# Editing a minibinder against small nuclear ribonucleoprotein G

This site on small nuclear ribonucleoprotein G poses a mixed chemical problem: its strands offer backbone hydrogen bonds and nonpolar side chains, but charged residues lie among them. A binder has to cover the surface while compensating for the water it displaces. All structures and binding outcomes here are computed, not measured, and may be mistaken.

Target sequence: MSKAHPPELKKFMDKKLSLKLNGGRHVQGILRGFDPFMNLVIDECVKMATSGQQNNIGMVVIRGNSIIMLEALERV

Starting 76-residue binder: PPEPVYSSDKYPHLTALLLRLHITATELVENNPDGPEIALRFLEENRDKIKEAMRRDGIKGEPIISVDDNGDTLRN

Structure prediction before any mutation:
Amino acid sequence: MSKAHPPELKKFMDKKLSLKLNGGRHVQGILRGFDPFMNLVIDECVKMATSGQQNNIGMVVIRGNSIIMLEALERV
Amino acid sequence: PPEPVYSSDKYPHLTALLLRLHITATELVENNPDGPEIALRFLEENRDKIKEAMRRDGIKGEPIISVDDNGDTLRN
Repeated sequence: MSKAHPPELKKFMDKKLSLKLNGGRHVQGILRGFDPFMNLVIDECVKMATSGQQNNIGMVVIRGNSIIMLEALERV
Repeated sequence: PPEPVYSSDKYPHLTALLLRLHITATELVENNPDGPEIALRFLEENRDKIKEAMRRDGIKGEPIISVDDNGDTLRN
């Protein structure tokens, strides 16, 4: 399992993350909050389109059930 | 009993509110075929609370609320 548990998410607070989501979506942003169900608040979120377009979408809430893989882009 | 949320110190009021509202929005999406529309309406009904949390965190402007087909939410 590549998903982090809530205690491990605390160490990623305020760190830039890369998220692989269902539907082939890929976003990056800064972790600002989470709950035990892996719902995440991501700040400065950039949505990576399959066409190569990158869309800045601001602050978003990502549902935990959408997350296939989560990876830190910074050392934690 | 309410589940704990963990928020960064940068935007503590907005982040915590979004996570708590999103718990409810997630239940609506998962339990209804019209889930994204119902979740959007729920979040819009809470627009004043979102705006107040933004004010407390020093964020100016109007919240921009949307819910995509997967139930992920976009906010300013």

The binder's first helix lies across the target's Val41, Met59 and Val61. On one side, its N-terminal loop pairs with the target backbone at Arg32 and Phe34. On the other, its C-terminal strand pairs with target Met59 and Val61.

## S7V

S7V in the binder is predicted to strengthen binding to the target. This loop position only grazes target Met13, Arg32 and Gly33 as either serine or valine, so contacts do not explain the gain. Beta-branched valine may favor the extended backbone through which its neighbors pair with the target. The edit is kept.

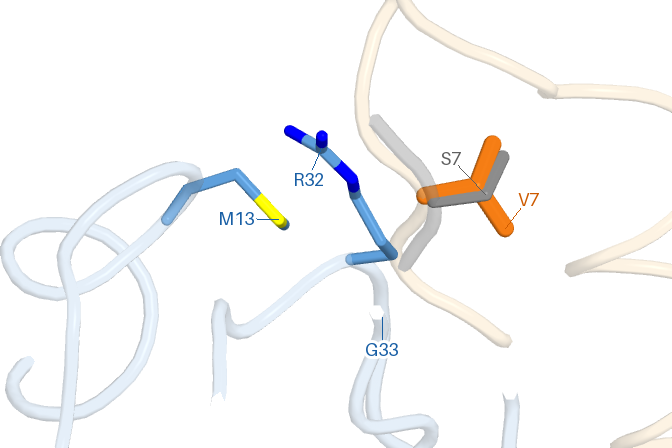
S7V beside target Met13, Arg32 and Gly33, with the old side chain gray, the new one orange and target residues blue. In every panel, a dashed line is a polar contact in that particular model; the description keeps to bonds found in a majority of the models.

## E3I and E30D

After E3I and E30D, the predicted affinity is higher. In the binder's loop, Glu3 rests on target Phe37, while Ile3 also covers Pro36, a plausible match for two nonpolar rings. In the helix, the shorter Asp30 preserves Glu30's salt bridge to target Arg63. Neither edit can be credited alone, and both carry forward.

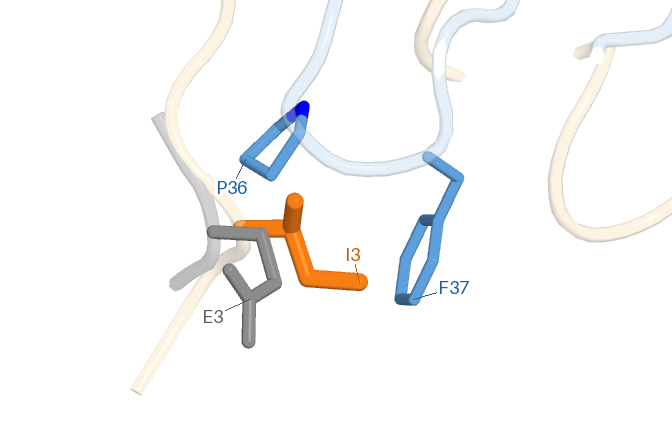
E3I with target Pro36 and Phe37.

## T15M and D30Y

In silico, the affinity of the T15M and D30Y variant declines sharply relative to the best design so far. Helix residue Met15 retains threonine's contacts with target Arg32 and Val41 and adds Met59. Tyr30, however, gives up the salt bridge and merely brushes target Arg63, while binder Asp72 leaves target Ile62. The missing charge pair probably contributes. Neither edit is kept.

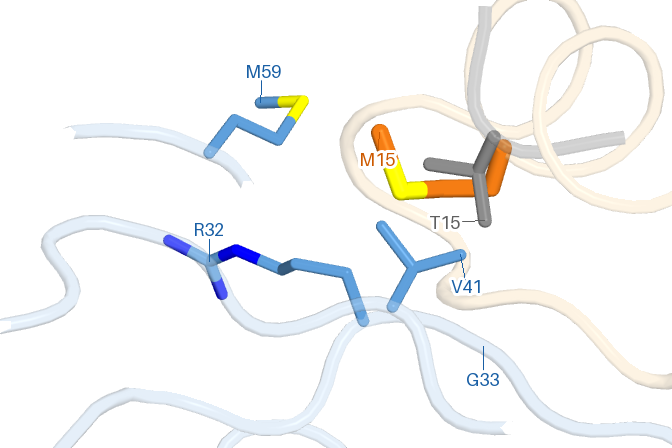
T15M with target Arg32, Gly33, Val41 and Met59.

## L19V

Compared with the best design so far, the L19V variant's modelled binding is far worse. Leu19 reaches from the helix to target Gly33, Phe34, Asn39 and Val41, whereas valine meets only Asp35. It seems too short to fill this spot, and gains elsewhere, including binder Leu18 against target Val41, do not compensate. Leucine stays.

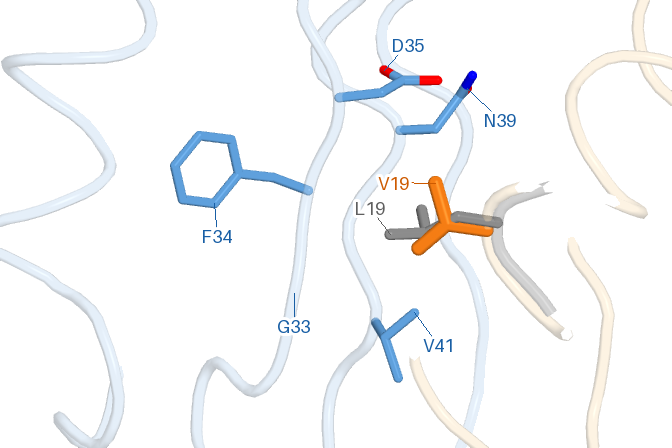
L19V with target Gly33, Phe34, Asp35, Asn39 and Val41.

## K10M and D30P

If we introduce K10M and D30P, the prediction is much looser binding. Loop residue Met10 still lies against target Arg32, without lysine's like charge. Pro30 loses the bridge to target Arg63 and may distort the helix. Binder Ser66 gains backbone bonds to the target, but binder Tyr11, Asn70 and Asp72 lose packing. Any benefit from easing repulsion is hidden, and both edits are dropped.

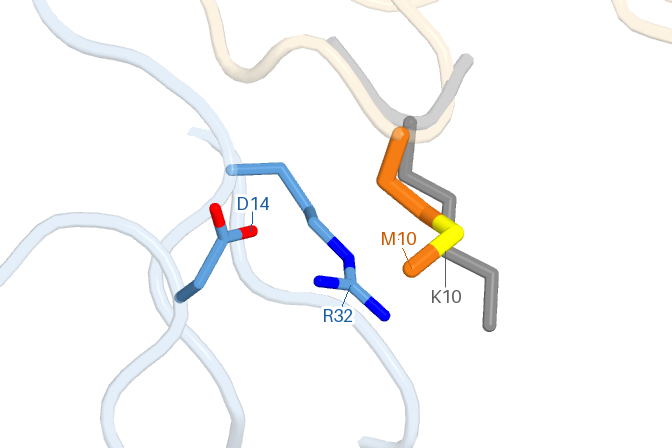
K10M with target Asp14 and Arg32.

## L19Y

L19Y in the binder is expected to weaken binding greatly. Tyrosine touches and hydrogen-bonds to target Asp35 but abandons leucine's contacts. Nearby, binder Leu18 loses target Val61, and binder His22 loses target Asn39. The ring may be too bulky for the helix to seat properly, which, alongside valine's result, suggests a need for a particular shape. Leu19 remains.

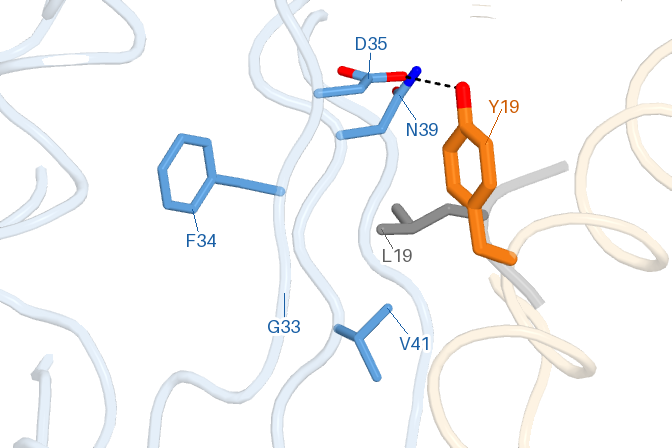
L19Y with target Gly33, Phe34, Asp35, Asn39 and Val41.

## H22G and R75N

After H22G and R75N, the computed affinity is far lower. Helix residue His22 sits against target Asn39 and Val61, while glycine scarcely reaches the latter. In the binder's strand, Asn75 loses Arg75's backbone bond to target Met59. The binder shifts on the surface, and its Asp72 loses a salt bridge to target Arg25. Both edits are set aside.

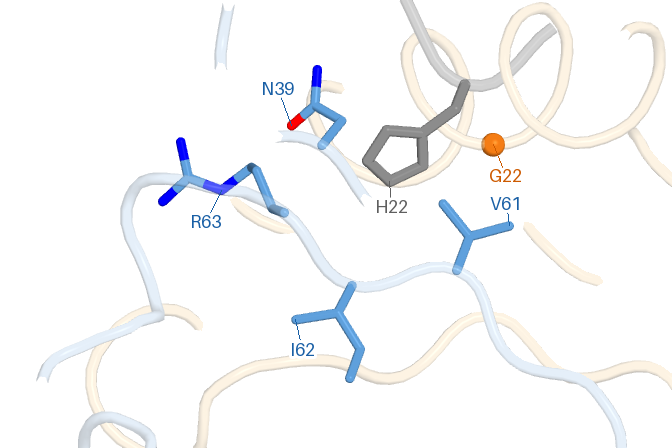
H22G, made alongside R75N, with target Asn39, Val61, Ile62 and Arg63.

## H22G alone

In silico, H22G alone lowers affinity relative to the best design so far. Glycine has no lasting contact in place of histidine's with target Asn39 and Val61, and it may also loosen the helix. The decline is smaller than with R75N included, suggesting that the strand edit adds harm in that pair. His22 is retained.

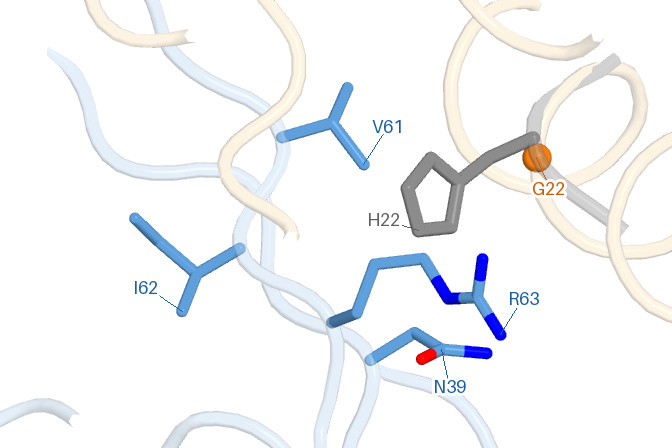
H22G with target Asn39, Val61, Ile62 and Arg63.

## S8N

The S8N variant's predicted binding is about equivalent to that of the best design so far. Either loop residue contacts target Met13 and Arg32 and pairs with the Arg32 backbone. Asparagine exchanges serine's hydrogen bond to target Asp14 for another to that backbone, while binder Lys10 slips off Arg32. The trade appears even, and Ser8 stays.

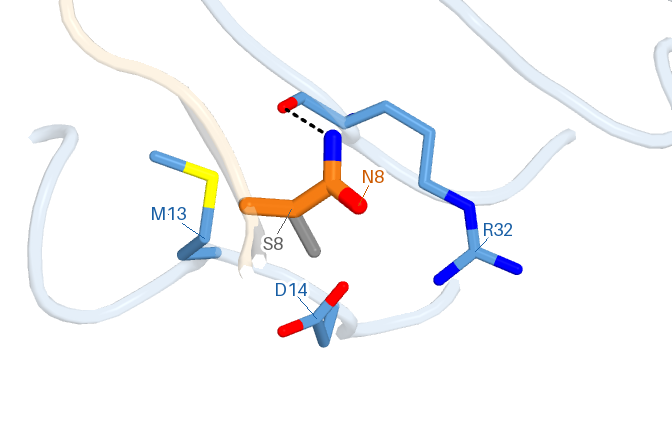
S8N with target Met13, Asp14 and Arg32.

## N76D

If we introduce N76D, we see looser binding in the model. Asn76, ending the binder's last strand, only skims target Ile57, and aspartate makes no consistent contact. So small a change hardly explains the result, though extra negative charge near a nonpolar patch may be unfavorable. The edit is dropped.

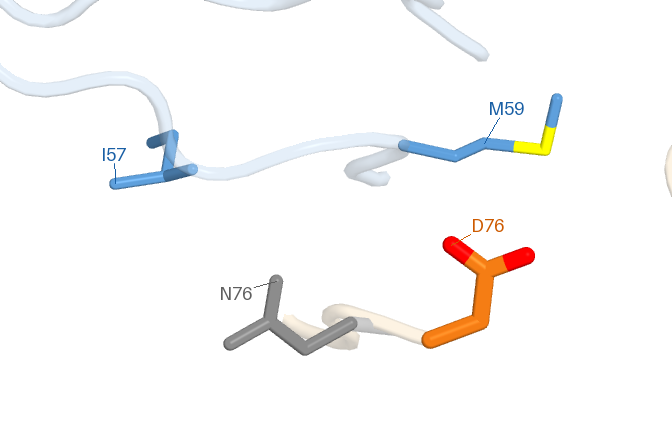
N76D with target Ile57 and Met59.

## I3W

I3W in the binder leaves predicted binding about as it is. Tryptophan lies against target Pro36 and Phe37, as isoleucine does. This target loop seems to accept a larger nonpolar partner without rewarding it, and Ile3 remains.

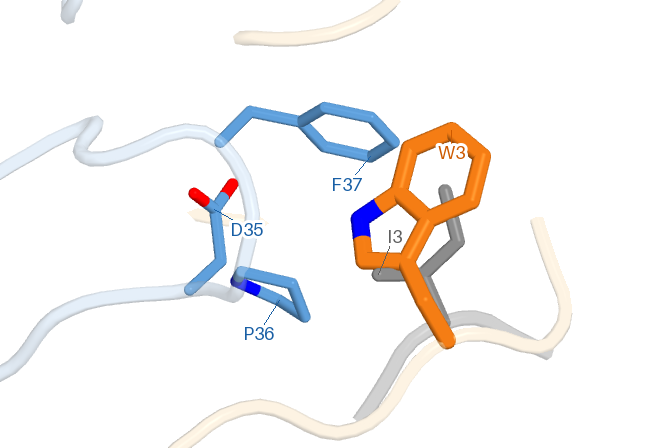
I3W with target Asp35, Pro36 and Phe37.

## D30Y alone

After D30Y alone, the modelled affinity is lower. Aspartate's salt bridge to target Arg63 disappears, and tyrosine finds no stable replacement contact, supporting a role for an acid at this helix position. The earlier pairing with T15M fares worse still, so Met15 probably adds a cost there. Asp30 stays.

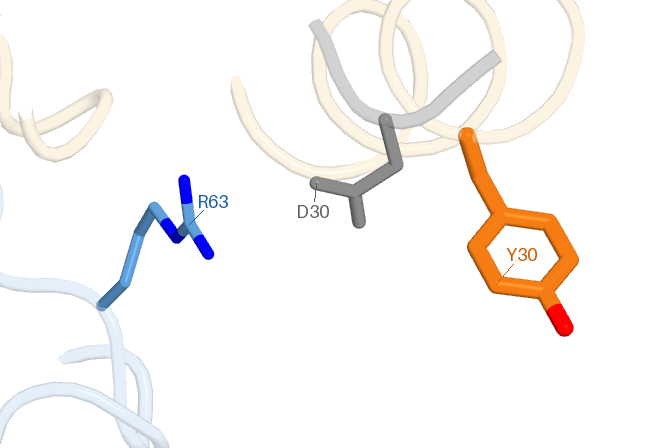
D30Y with target Arg63.

## P4W and L19M

In silico, the affinity of the P4W and L19M variant falls far below that of the best design so far. Loop residue Pro4 touches target Pro36, and tryptophan adds target Pro6, Phe34 and Asp35. Binder Met19 keeps most of leucine's partners but exchanges target Asn39 for Asp35. Valine and tyrosine also make that exchange, casting suspicion on L19M, although P4W could be responsible too. Neither is kept.

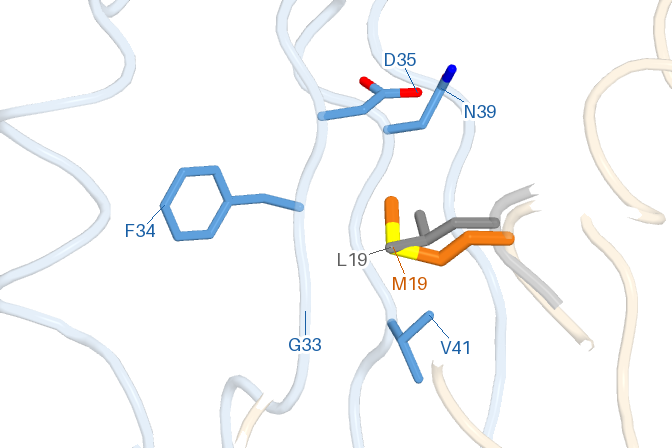
L19M with target Gly33, Phe34, Asp35, Asn39 and Val41.

## T26M and R75I

Against the best design so far, the T26M and R75I variant's computed binding is better. Helix residue Met26 leans on target Arg63, as threonine does, and Ile75 preserves the backbone bond to target Met59. Binder Thr73 gains packing with target Val61, while binder Asp68 loses its salt bridge to target Arg25.

Methionine may better cover the arginine's hydrocarbon stem, and isoleucine may stabilize the strand, but their effects cannot be separated. Both carry forward.

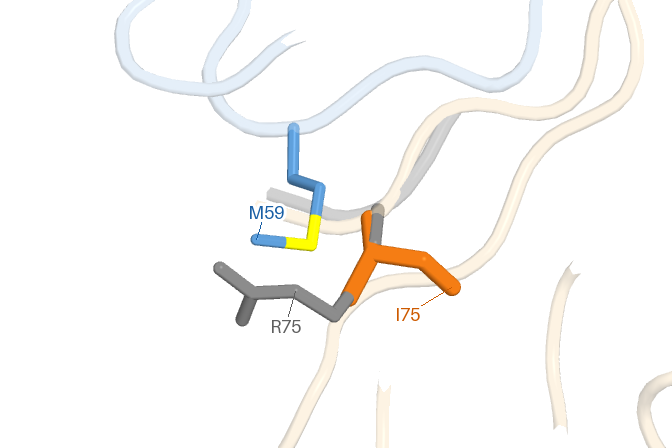
R75I with target Met59.

## H22M and D72F

If we introduce H22M and D72F, predicted binding holds roughly steady. Binder Met22 keeps histidine's contacts with target Asn39, Val61 and Arg63 and adds Ile62. In the strand, Phe72 gives up aspartate's links to target Arg25, Ile62 and Arg63 for packing and a backbone bond with Val61.

Binder Thr73 and Leu74 lose contacts as binder Asn70 gains others, suggesting a rearrangement whose gains and losses cancel. The pair is not adopted.

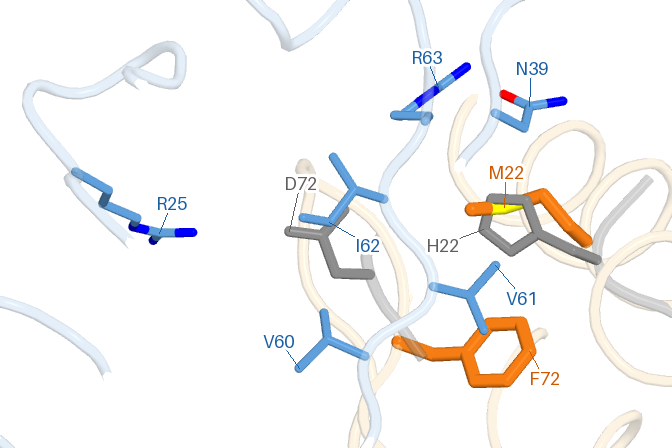
H22M and D72F with target Arg25, Asn39, Val61, Ile62 and Arg63.

## M26D

M26D in the binder is predicted to weaken binding. Aspartate replaces methionine's packing against target Arg63 with a salt bridge, but binder Asp30 loses its own bridge to that residue. The two acids, a helical turn apart, appear to compete, and a new contact between binder Ile23 and target Asp35 does not make up the difference. Met26 stays.

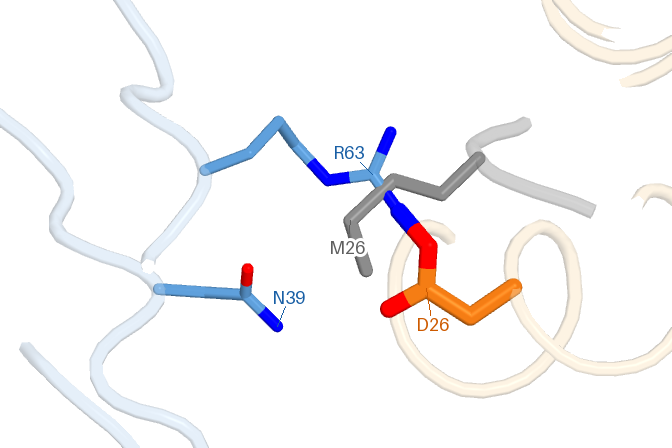
M26D with target Asn39 and Arg63.

## The design with E3I, S7V, T26M, E30D and R75I

The best design overall combines E3I, S7V, T26M, E30D and R75I. Its predicted binding is far better than the starting binder's, and its interface is modelled with confidence.

Final sequence: PPIPVYVSDKYPHLTALLLRLHITAMELVDNNPDGPEIALRFLEENRDKIKEAMRRDGIKGEPIISVDDNGDTLIN

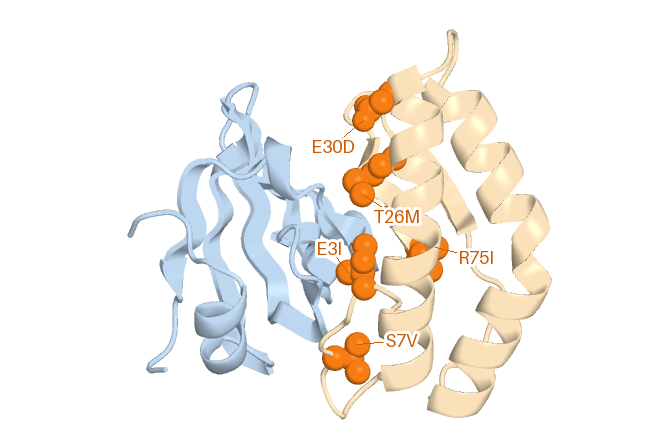
The whole final complex, with the target pale blue, the binder pale orange and side chains that differ from the start as orange spheres.

## What the predictions favor

On the binder's helix, the predictions favor leucine at position 19, against target Gly33, Phe34, Asn39 and Val41. Position 22 needs a side chain that reaches target Asn39 and Val61, such as histidine or possibly methionine. Target Arg63 is best served by an acid at binder position 30 and uncharged packing from position 26.

On the flanks, the favored designs preserve backbone pairing through binder positions 6, 8, 73 and 75. Valine is preferred to serine at 7. Isoleucine at 3 and at 75 also belongs to the best design, though each arrives with another edit.

The predictions argue against valine or tyrosine at binder position 19, glycine at 22, losing the acid at 30, and adding one at 26 or 76. Extra bulk or a new polar bond is no assurance of tighter predicted binding, especially where it displaces an existing contact.